# Shaping a nanobody against a Sphaerochaeta plasmid stabilization protein

The starting design is a nanobody that rests its loops and part of its framework against a largely helical surface of the plasmid stabilization system protein from Sphaerochaeta. All structures and binding effects here are computed estimates, not measurements.

Target: MIENVRYTDQFILDVSQVVRYISHVLDNTNAAQRLITSIEKAIENRTSNPEGFEPVHTCKVRQYLYYRIYIKHFTLYYIVIDGTMELRRFISSSRDYSKLL

Starting binder: DVQLVESGGGLVQPGGSLRLSCAASGDISSFALVGWYRQAPGKQRELVATIFNSGRTEYADSVKGRFTISRDNAKNTVYLQMNSLRPEDTAVYYCNALRFTRRLLIRDYWGQGTLVTVSS

Predicted starting complex, target first:
């Protein structure tokens, strides 16, 4: 059972860069807000069974398995530590995640 | 509700130094991150340096080793020390602060910018 969600510094930066790009470069604050809402909903929905999905292969060995959620064109990567769902990365689904985890 | 005011920009020769300040009207320690961006004429605004509430710092590759971001919570001020300045560093520099709420609502705040010109 997930008791907490924790945001790492890198996750915060990842989301902020995407949101700023959509809102300031694409001039589309509504799409930026919809993406934020999609992220929040996806996280909430995953908290009921965060380890029930296939883990991601990573270059990090194995104290913690990485899991992922697909959100629009992006992928959210997280781990689970002691009842806490720790959000680690939010990157384009087309990027090579193996070097970013 | 929060205002950011940059200062310290100016004209400097190549190889010179400047220290930029970003003073906040509110408690700067409440933000998840504070950063410096720059925008040269005709270009998109780019991230230069970031300091997280944890104290971790990150830099763009083009400024690593030359620029240092730091924070003084007592003065509600974030600094960017810029050394070994080059003509390519010429830009308007903006302070930015981001707050993540417990519900992931991002609130970002921008200053008005301070011009840095590096030329002979």
């Amino acid at each position: 059972m997930i008791e907490n969600v924790r945001y790492t510094d890198q996750f915060i930066l990842d989301v902020s860069q995407v949101v700023r790009y959509i809102s300031h470069v694409l001039d589309n604050t509504n799409a930026a807000q919809r993406l934020i809402t999609s992220i929040e909903k996806a996280i909430e929905n995953r908290t009921s069974n965060p380890e029930g999905f296939e883990p991601v292969h990573t270059c990090k060995v194995r104290q913690y398995l990485y899991y992922r959620i697909y959100i629009k064109h992006f992928t959210l990567y997280y781990i689970v530590i002691d009842g806490t769902m720790e959000l680690r990365r939010f990157i384009s689904s087309s990027r090579d995640y193996s070097k970013l985890l | 509700d929060v205002q950011l005011v940059e200062s310290g920009g100016g004209l400097v020769q190549p190889g010179g130094s400047l220290r930029l300040s970003c003073a906040a009207s509110g408690d700067i320690s409440s933000f998840a991150l504070v950063g410096w961006y720059r925008q040269a004429p005709g270009k998109q605004r780019e991230l230069v340096a970031t300091i997280f509430n944890s104290g971790r710092t990150e830099y763009a590759d083009s400024v690593k080793g030359r620029f240092t971001i730091s924070r003084d919570n007592a003065k509600n001020t974030v600094y960017l020390q810029m050394n070994s300045l080059r003509p390519e560093d010429t830009a308007v520099y903006y302070c930015n602060a981001l707050r993540f709420t417990r519900r992931l609502l991002i609130r970002d705040y921008w200053g008005q910018g301070t011009l840095v010109t590096v030329s002979s």

Numbering runs sequentially along each chain, without an antibody scheme. The binder's CDR1 touches target Ile12, CDR2 meets target Asp9, Gln10 and Leu13, and CDR3 reaches from target Tyr7 to Ile36 and Ile43. Framework residues Tyr37 and Trp110 lie against target Arg20.

Every substitution is in the binder. Each trial modifies the reference, the best design so far, and is compared with it.

## Trial 1

Problem: Evaluate p.Thr101Ser + p.Arg102Thr in CDR3: better binder, worse binder, or equivalent?

Solution: Predicted to be about equivalent, so the reference stays. Binder Thr101 has no lasting contact and Arg102 only grazes target Tyr7, suggesting little to lose. The variant cannot be placed reliably, so its contacts are unknown.

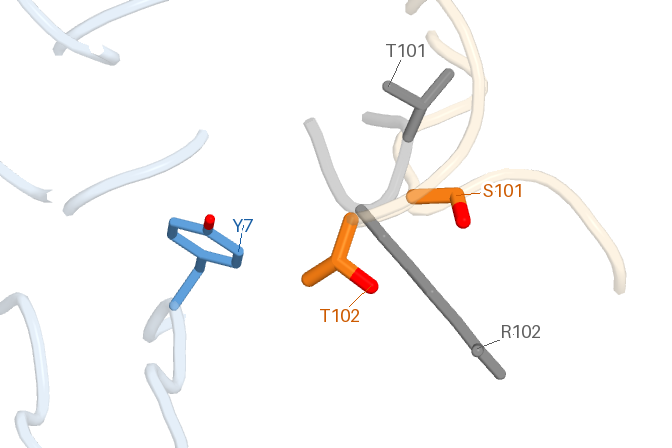
The p.Thr101Ser + p.Arg102Thr variant is overlaid on the earlier pose near target Tyr7, with old side chains gray, new ones orange and target residues blue. These views use one predicted model apiece and draw its polar contacts as dashes; only those that persist from model to model count as bonds in the text.

## Trial 2

Problem: Were the binder to carry p.Phe52Leu + p.Thr101Ser + p.Arg102Thr, how would it fare?

Solution: Predicted to beat the reference, and all three substitutions carry forward. In CDR2, Leu52 keeps phenylalanine's contacts with target Asp9 and Leu13 and adds Ile12. Binder Ser101 gains a backbone hydrogen bond to target Tyr7. Only Leu52 distinguishes this variant from the previous one, suggesting that a branched side chain fits this helix better than a flat ring.

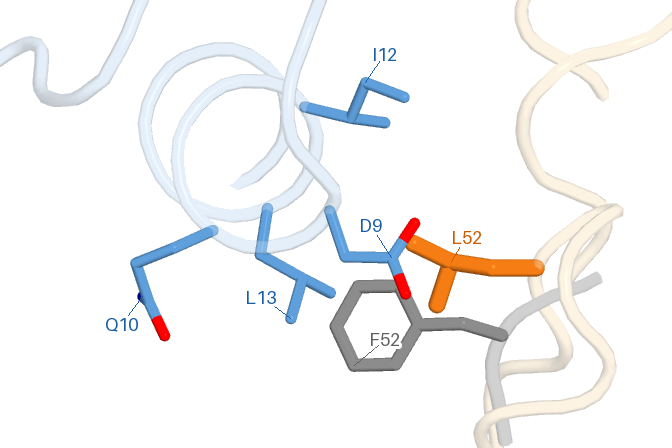
Substitution p.Phe52Leu is shown with target Asp9, Gln10, Ile12 and Leu13.

## Trial 3

Problem: Does p.Glu58Val + p.Leu105Arg make this a weaker binder?

Solution: No, a stronger one is predicted, and both are kept. Position 58 in CDR2 still touches target Leu13, a nonpolar neighbor that plausibly prefers valine. In CDR3, Arg105 only brushes target Glu40, as leucine does, but brings a complementary charge. Binder Asp108 also gains a salt bridge to target Arg20. Neither substitution can be credited alone.

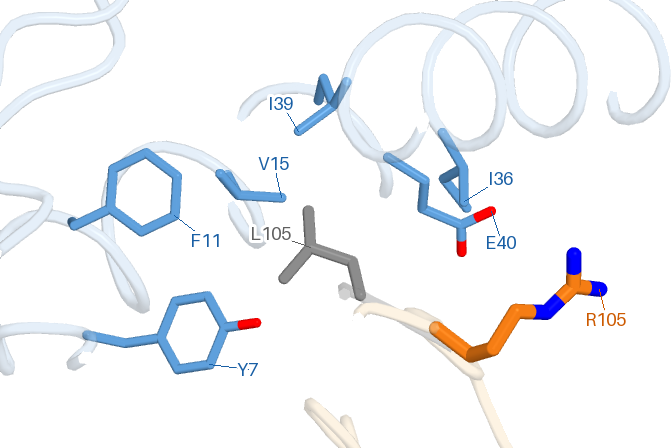
Substitution p.Leu105Arg appears with target residues including Ile36, Ile39 and Glu40.

## Trial 4

Problem: Evaluate p.Asn96Asp + p.Phe100Leu in CDR3: better, worse, or equivalent?

Solution: Roughly equivalent in the prediction, so neither is kept. Binder Asp96 replaces a hydrogen bond to target Arg20 with a salt bridge. The smaller Leu100 retains target Tyr7 but loses Phe11, Ile12 and Val15. Better charge pairing may offset poorer packing.

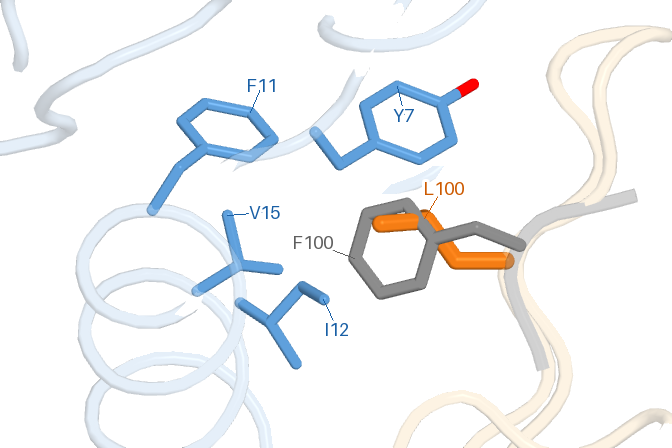
Substitution p.Phe100Leu is shown with target Tyr7, Phe11, Ile12 and Val15.

## Trial 5

Problem: Were the binder to carry p.Leu33Tyr + p.Arg105Ile, how would it compare?

Solution: It is predicted to fare worse, and the reference stands. In CDR1, Tyr33 reaches beyond target Ile12 to Leu13, Ser16 and Arg20, while binder Ile105 remains marginal to target Glu40. The salt bridge from binder Asp108 to target Arg20 disappears, as does the hydrogen bond from binder Arg56 to target Gln10. Crowding by the ring or loss of the positive charge could be responsible.

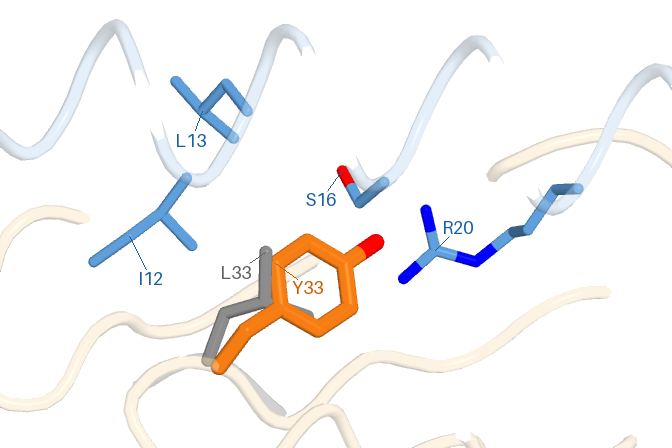
Substitution p.Leu33Tyr appears with target Ile12, Leu13, Ser16 and Arg20.

## Trial 6

Problem: Does p.Leu52Tyr + p.Ile106Leu weaken binding?

Solution: Yes, predicted binding is far weaker, and both are dropped. In the reference, Leu52 sits against target Asp9, Ile12 and Leu13, and CDR3's Ile106 against target Ile36 and Glu40. The variant has no dependable placement. Extra bulk or altered branching may spoil those fits.

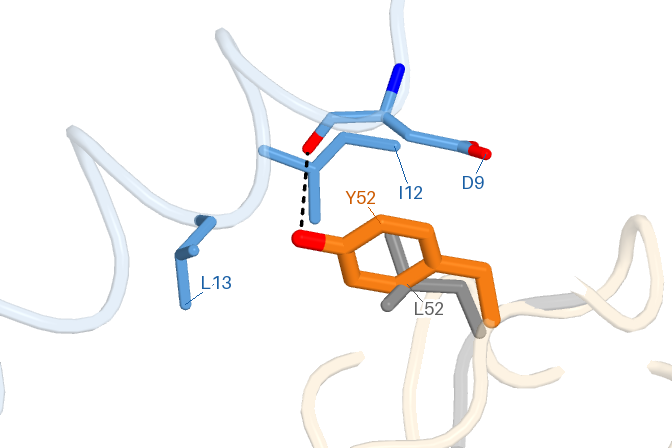
Substitution p.Leu52Tyr is shown with target Asp9, Ile12 and Leu13.

## Trial 7

Problem: Evaluate p.Phe100Met + p.Leu104Gly in CDR3: better, worse, or equivalent?

Solution: A better binder is predicted, and it becomes the reference. Flexible Met100 preserves the ring's contacts with target Tyr7, Phe11, Ile12 and Val15. Gly104 gives up leucine's packing against target Val5, Ile43 and Glu44, but binder Thr102 now pairs backbone to backbone with target Val5, and binder Ser101 regains its bond to target Tyr7. Together, the substitutions may let the loop settle along the target's strand.

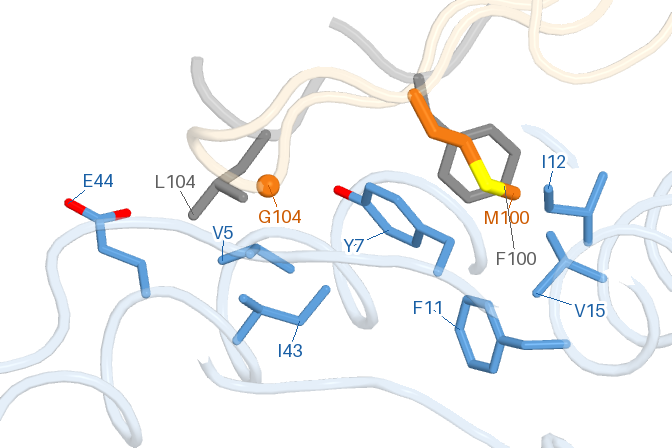
Substitutions p.Phe100Met + p.Leu104Gly appear with target residues including Val5, Tyr7, Phe11 and Ile43.

## Trial 8

Problem: How would a binder carrying p.Asn96Asp + p.Thr102Ile fare?

Solution: Worse than the reference, by prediction, so neither stays. Binder Asp96 again forms a salt bridge with target Arg20. Ile102 keeps the backbone bond to target Val5 but loses Asn4, and binder Met100 slips from target Val15. Since Asp96 also appears in an earlier tie, suspicion leans toward Ile102, without proof.

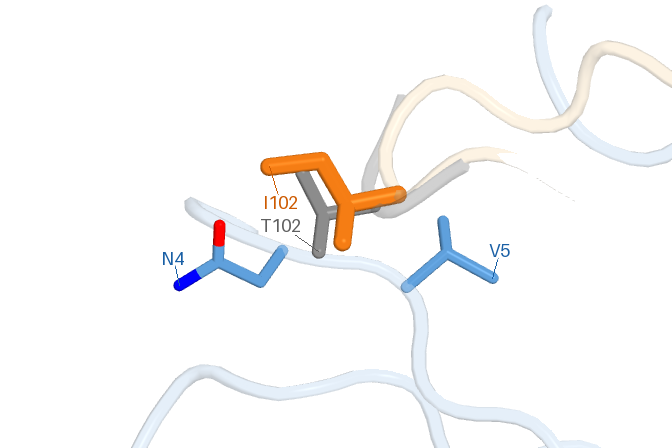
Substitution p.Thr102Ile is shown with target Asn4 and Val5.

## Trial 9

Problem: Does p.Leu52Ala + p.Ile106Val make the binder weaker?

Solution: Yes, much weaker in the prediction, and the reference is unchanged. Both substitutions shorten nonpolar side chains, one facing target Ile12 and Leu13, the other Ile36 and Ile39. Lost packing is plausible, though the variant's position is too uncertain to show it.

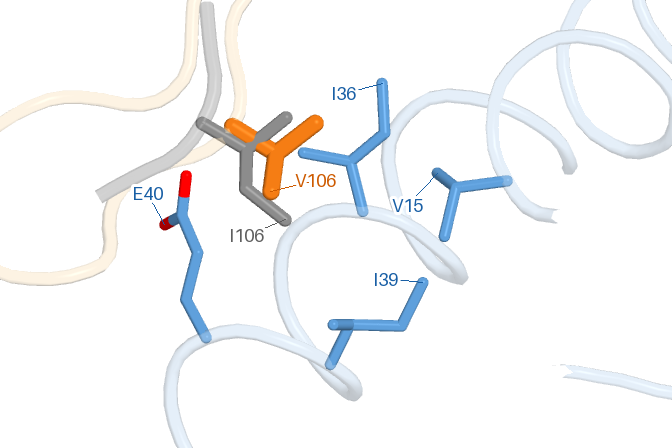
Substitution p.Ile106Val appears with target Val15, Ile36, Ile39 and Glu40.

## Trial 10

Problem: Evaluate p.Leu52Asn + p.Thr57Leu + p.Thr102Ser: better, worse, or equivalent?

Solution: Predicted to be far worse, so none is kept. Polar Asn52 hydrogen-bonds to target Asp9 but abandons Ile12 and Leu13. Binder Ser54 loses target Asp9, and binder Val58 loses target Leu13. Position 57 stays out of contact and Ser102 retains its backbone pairing, so disrupted CDR2 packing seems the likeliest cause.

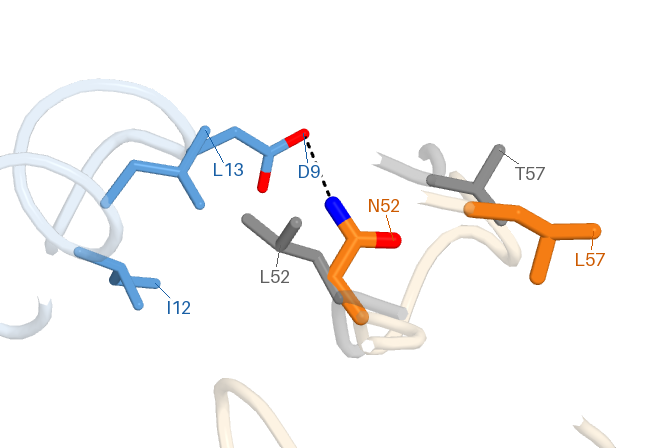
Substitutions p.Leu52Asn + p.Thr57Leu are shown with target Asp9, Ile12 and Leu13.

## Trial 11

Problem: Were the binder to carry p.Asn53Ser + p.Arg103Thr, how would it fare?

Solution: It is expected to outperform the reference, and both carry forward. Position 53 in CDR2 makes no steady contact either way. In CDR3, Thr103 replaces an unengaged arginine and just skims target Val5, while binder Thr102 loses target Asn4. These contacts do not explain the gain.

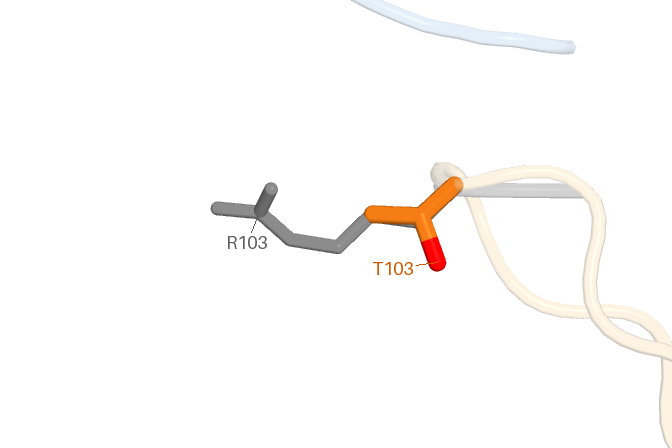
Substitution p.Arg103Thr is shown with no target residue near enough to draw.

## Trial 12

Problem: Does p.Val34Met + p.Thr57Leu + p.Arg99Tyr weaken binding?

Solution: No, modelled binding is stronger, and all three are kept. These positions, one in each CDR, have no steady target contact before or after. Elsewhere, framework Arg45 gains hydrogen bonds to target Arg20 and His24, and binder Arg107 forms a salt bridge with target Glu40. Binder Asn96 and Asp108 lose their polar links to target Arg20. The benefit may be indirect, through loop shape.

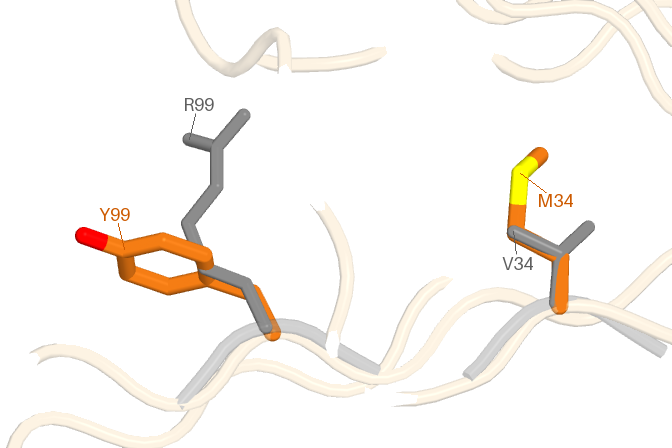
Substitutions p.Val34Met + p.Arg99Tyr appear with no target residue within drawing range.

## Trial 13

Problem: Evaluate p.Leu52Gly + p.Ser54His + p.Ile106Thr: better, worse, or equivalent?

Solution: A far worse binder is predicted, and all are discarded. No trustworthy arrangement emerges. Glycine removes the side chain covering target Ile12 and Leu13, histidine adds bulk beside target Asp9, and threonine brings polarity toward target Ile36 and Ile39. Any of these could contribute.

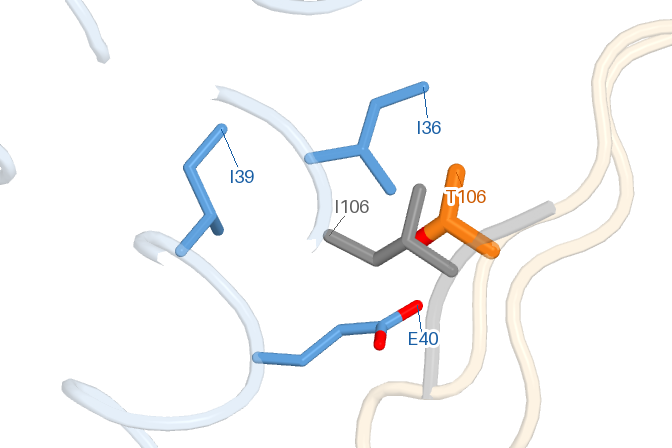
Substitution p.Ile106Thr is shown with target Ile36, Ile39 and Glu40.

## Trial 14

Problem: How would the binder compare if it carried p.Ala32Phe + p.Leu98Asn?

Solution: It is predicted to fall far below the reference, which stays. Before substitution, Ala32 in CDR1 touches target Ile12, and Leu98 in CDR3 touches target Ser16. The variant cannot be positioned with confidence. Phenylalanine may overfill a tight space, or asparagine may sacrifice useful packing.

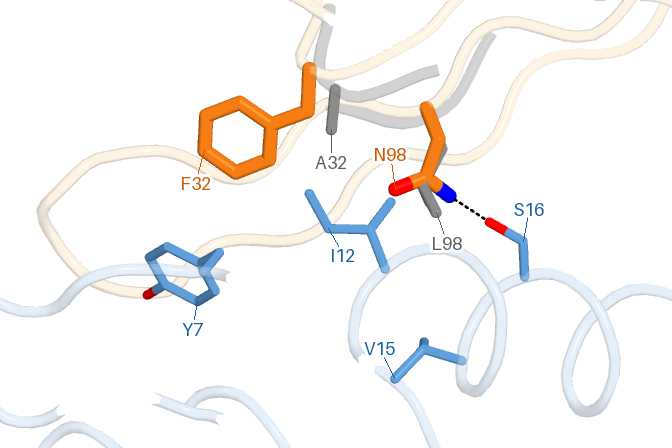
Substitutions p.Ala32Phe + p.Leu98Asn appear with target Tyr7, Ile12, Val15 and Ser16.

## Trial 15

Problem: Does p.Ser54Thr + p.Thr102Ile + p.Arg107Thr give a weaker binder?

Solution: Yes, weaker by prediction, so none is adopted. Thr54 keeps the hydrogen bond to target Asp9, and Ile102 keeps target Val5 while adding Asn4. However, Thr107 forfeits the salt bridge to target Glu40, and binder Met100 again loses target Val15. These losses may outweigh the restored links from binder Asn96 and Asp108 to target Arg20.

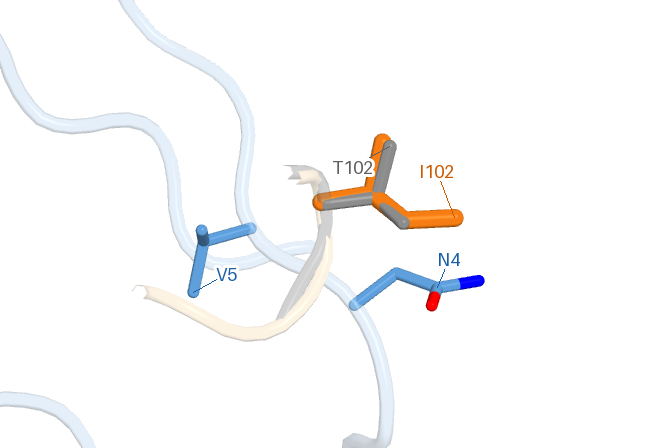
Substitution p.Thr102Ile appears beside target Asn4 and Val5.

## Trial 16

Problem: Evaluate p.Leu33His + p.Ile106Val + p.Asp108Glu: better, worse, or equivalent?

Solution: Computed to be far worse, so the reference holds. His33 adds a hydrogen bond to target Ser16, and Glu108 still touches target Val19, but the shorter Val106 misses target Ile39. Binder Leu52 and Val58 also lose target Ile12 and Leu13, respectively. Thinner nonpolar packing may explain the decline, though no substitution is isolated.

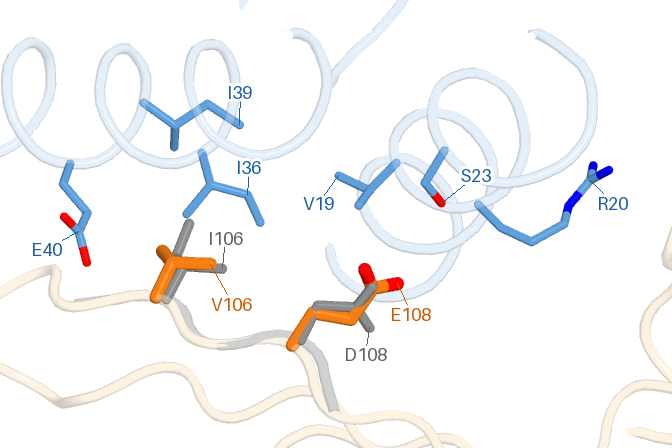
Substitutions p.Ile106Val + p.Asp108Glu are shown with target residues including Val19, Arg20, Ile36 and Ile39.

## What the predictions favor

The best design overall comes from trial 12 and is predicted to bind far better than the start, with a confidently modelled interface.

Final binder: DVQLVESGGGLVQPGGSLRLSCAASGDISSFALMGWYRQAPGKQRELVATILSSGRLVYADSVKGRFTISRDNAKNTVYLQMNSLRPEDTAVYYCNALYMSTTGRIRDYWGQGTLVTVSS

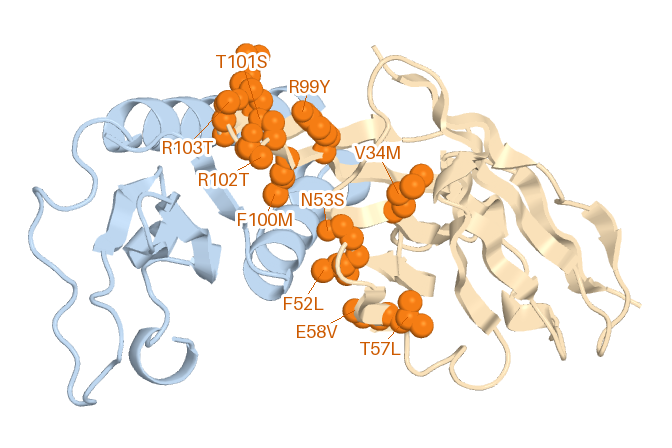
The whole final complex shows the target in pale blue and the binder in pale orange, with side chains that differ from the start as orange spheres.

The predictions favor closely fitted nonpolar side chains against the target's helices. Binder Ala32, Leu33, Leu52 and Val58 cover target Ile12 and Leu13; binder Met100 meets target Tyr7, Phe11 and Val15; and binder Ile106 meets target Ile36 and Ile39. Leu52 has the most direct support. Every variant replacing Leu52 or Ile106 fares far worse, although always with other substitutions present.

Along the target's strand, they favor small binder residues, with Ser101, Thr102 and Gly104 making backbone hydrogen bonds to target Val5 or Tyr7. Around this core, binder Ser54 bonds to target Asp9, binder Arg105 and Arg107 pair with target Glu40, and framework Tyr37, Arg45 and Trp110 hold the patch around target Arg20 and His24.

With the caution that grouped substitutions demand, the predictions argue against rings at binder positions 32, 33 and 52, shorter or polar residues at 52, 98 and 106, and isoleucine at 102. They give no reason to trade well-fitted nonpolar packing on the helices for an extra hydrogen bond or salt bridge.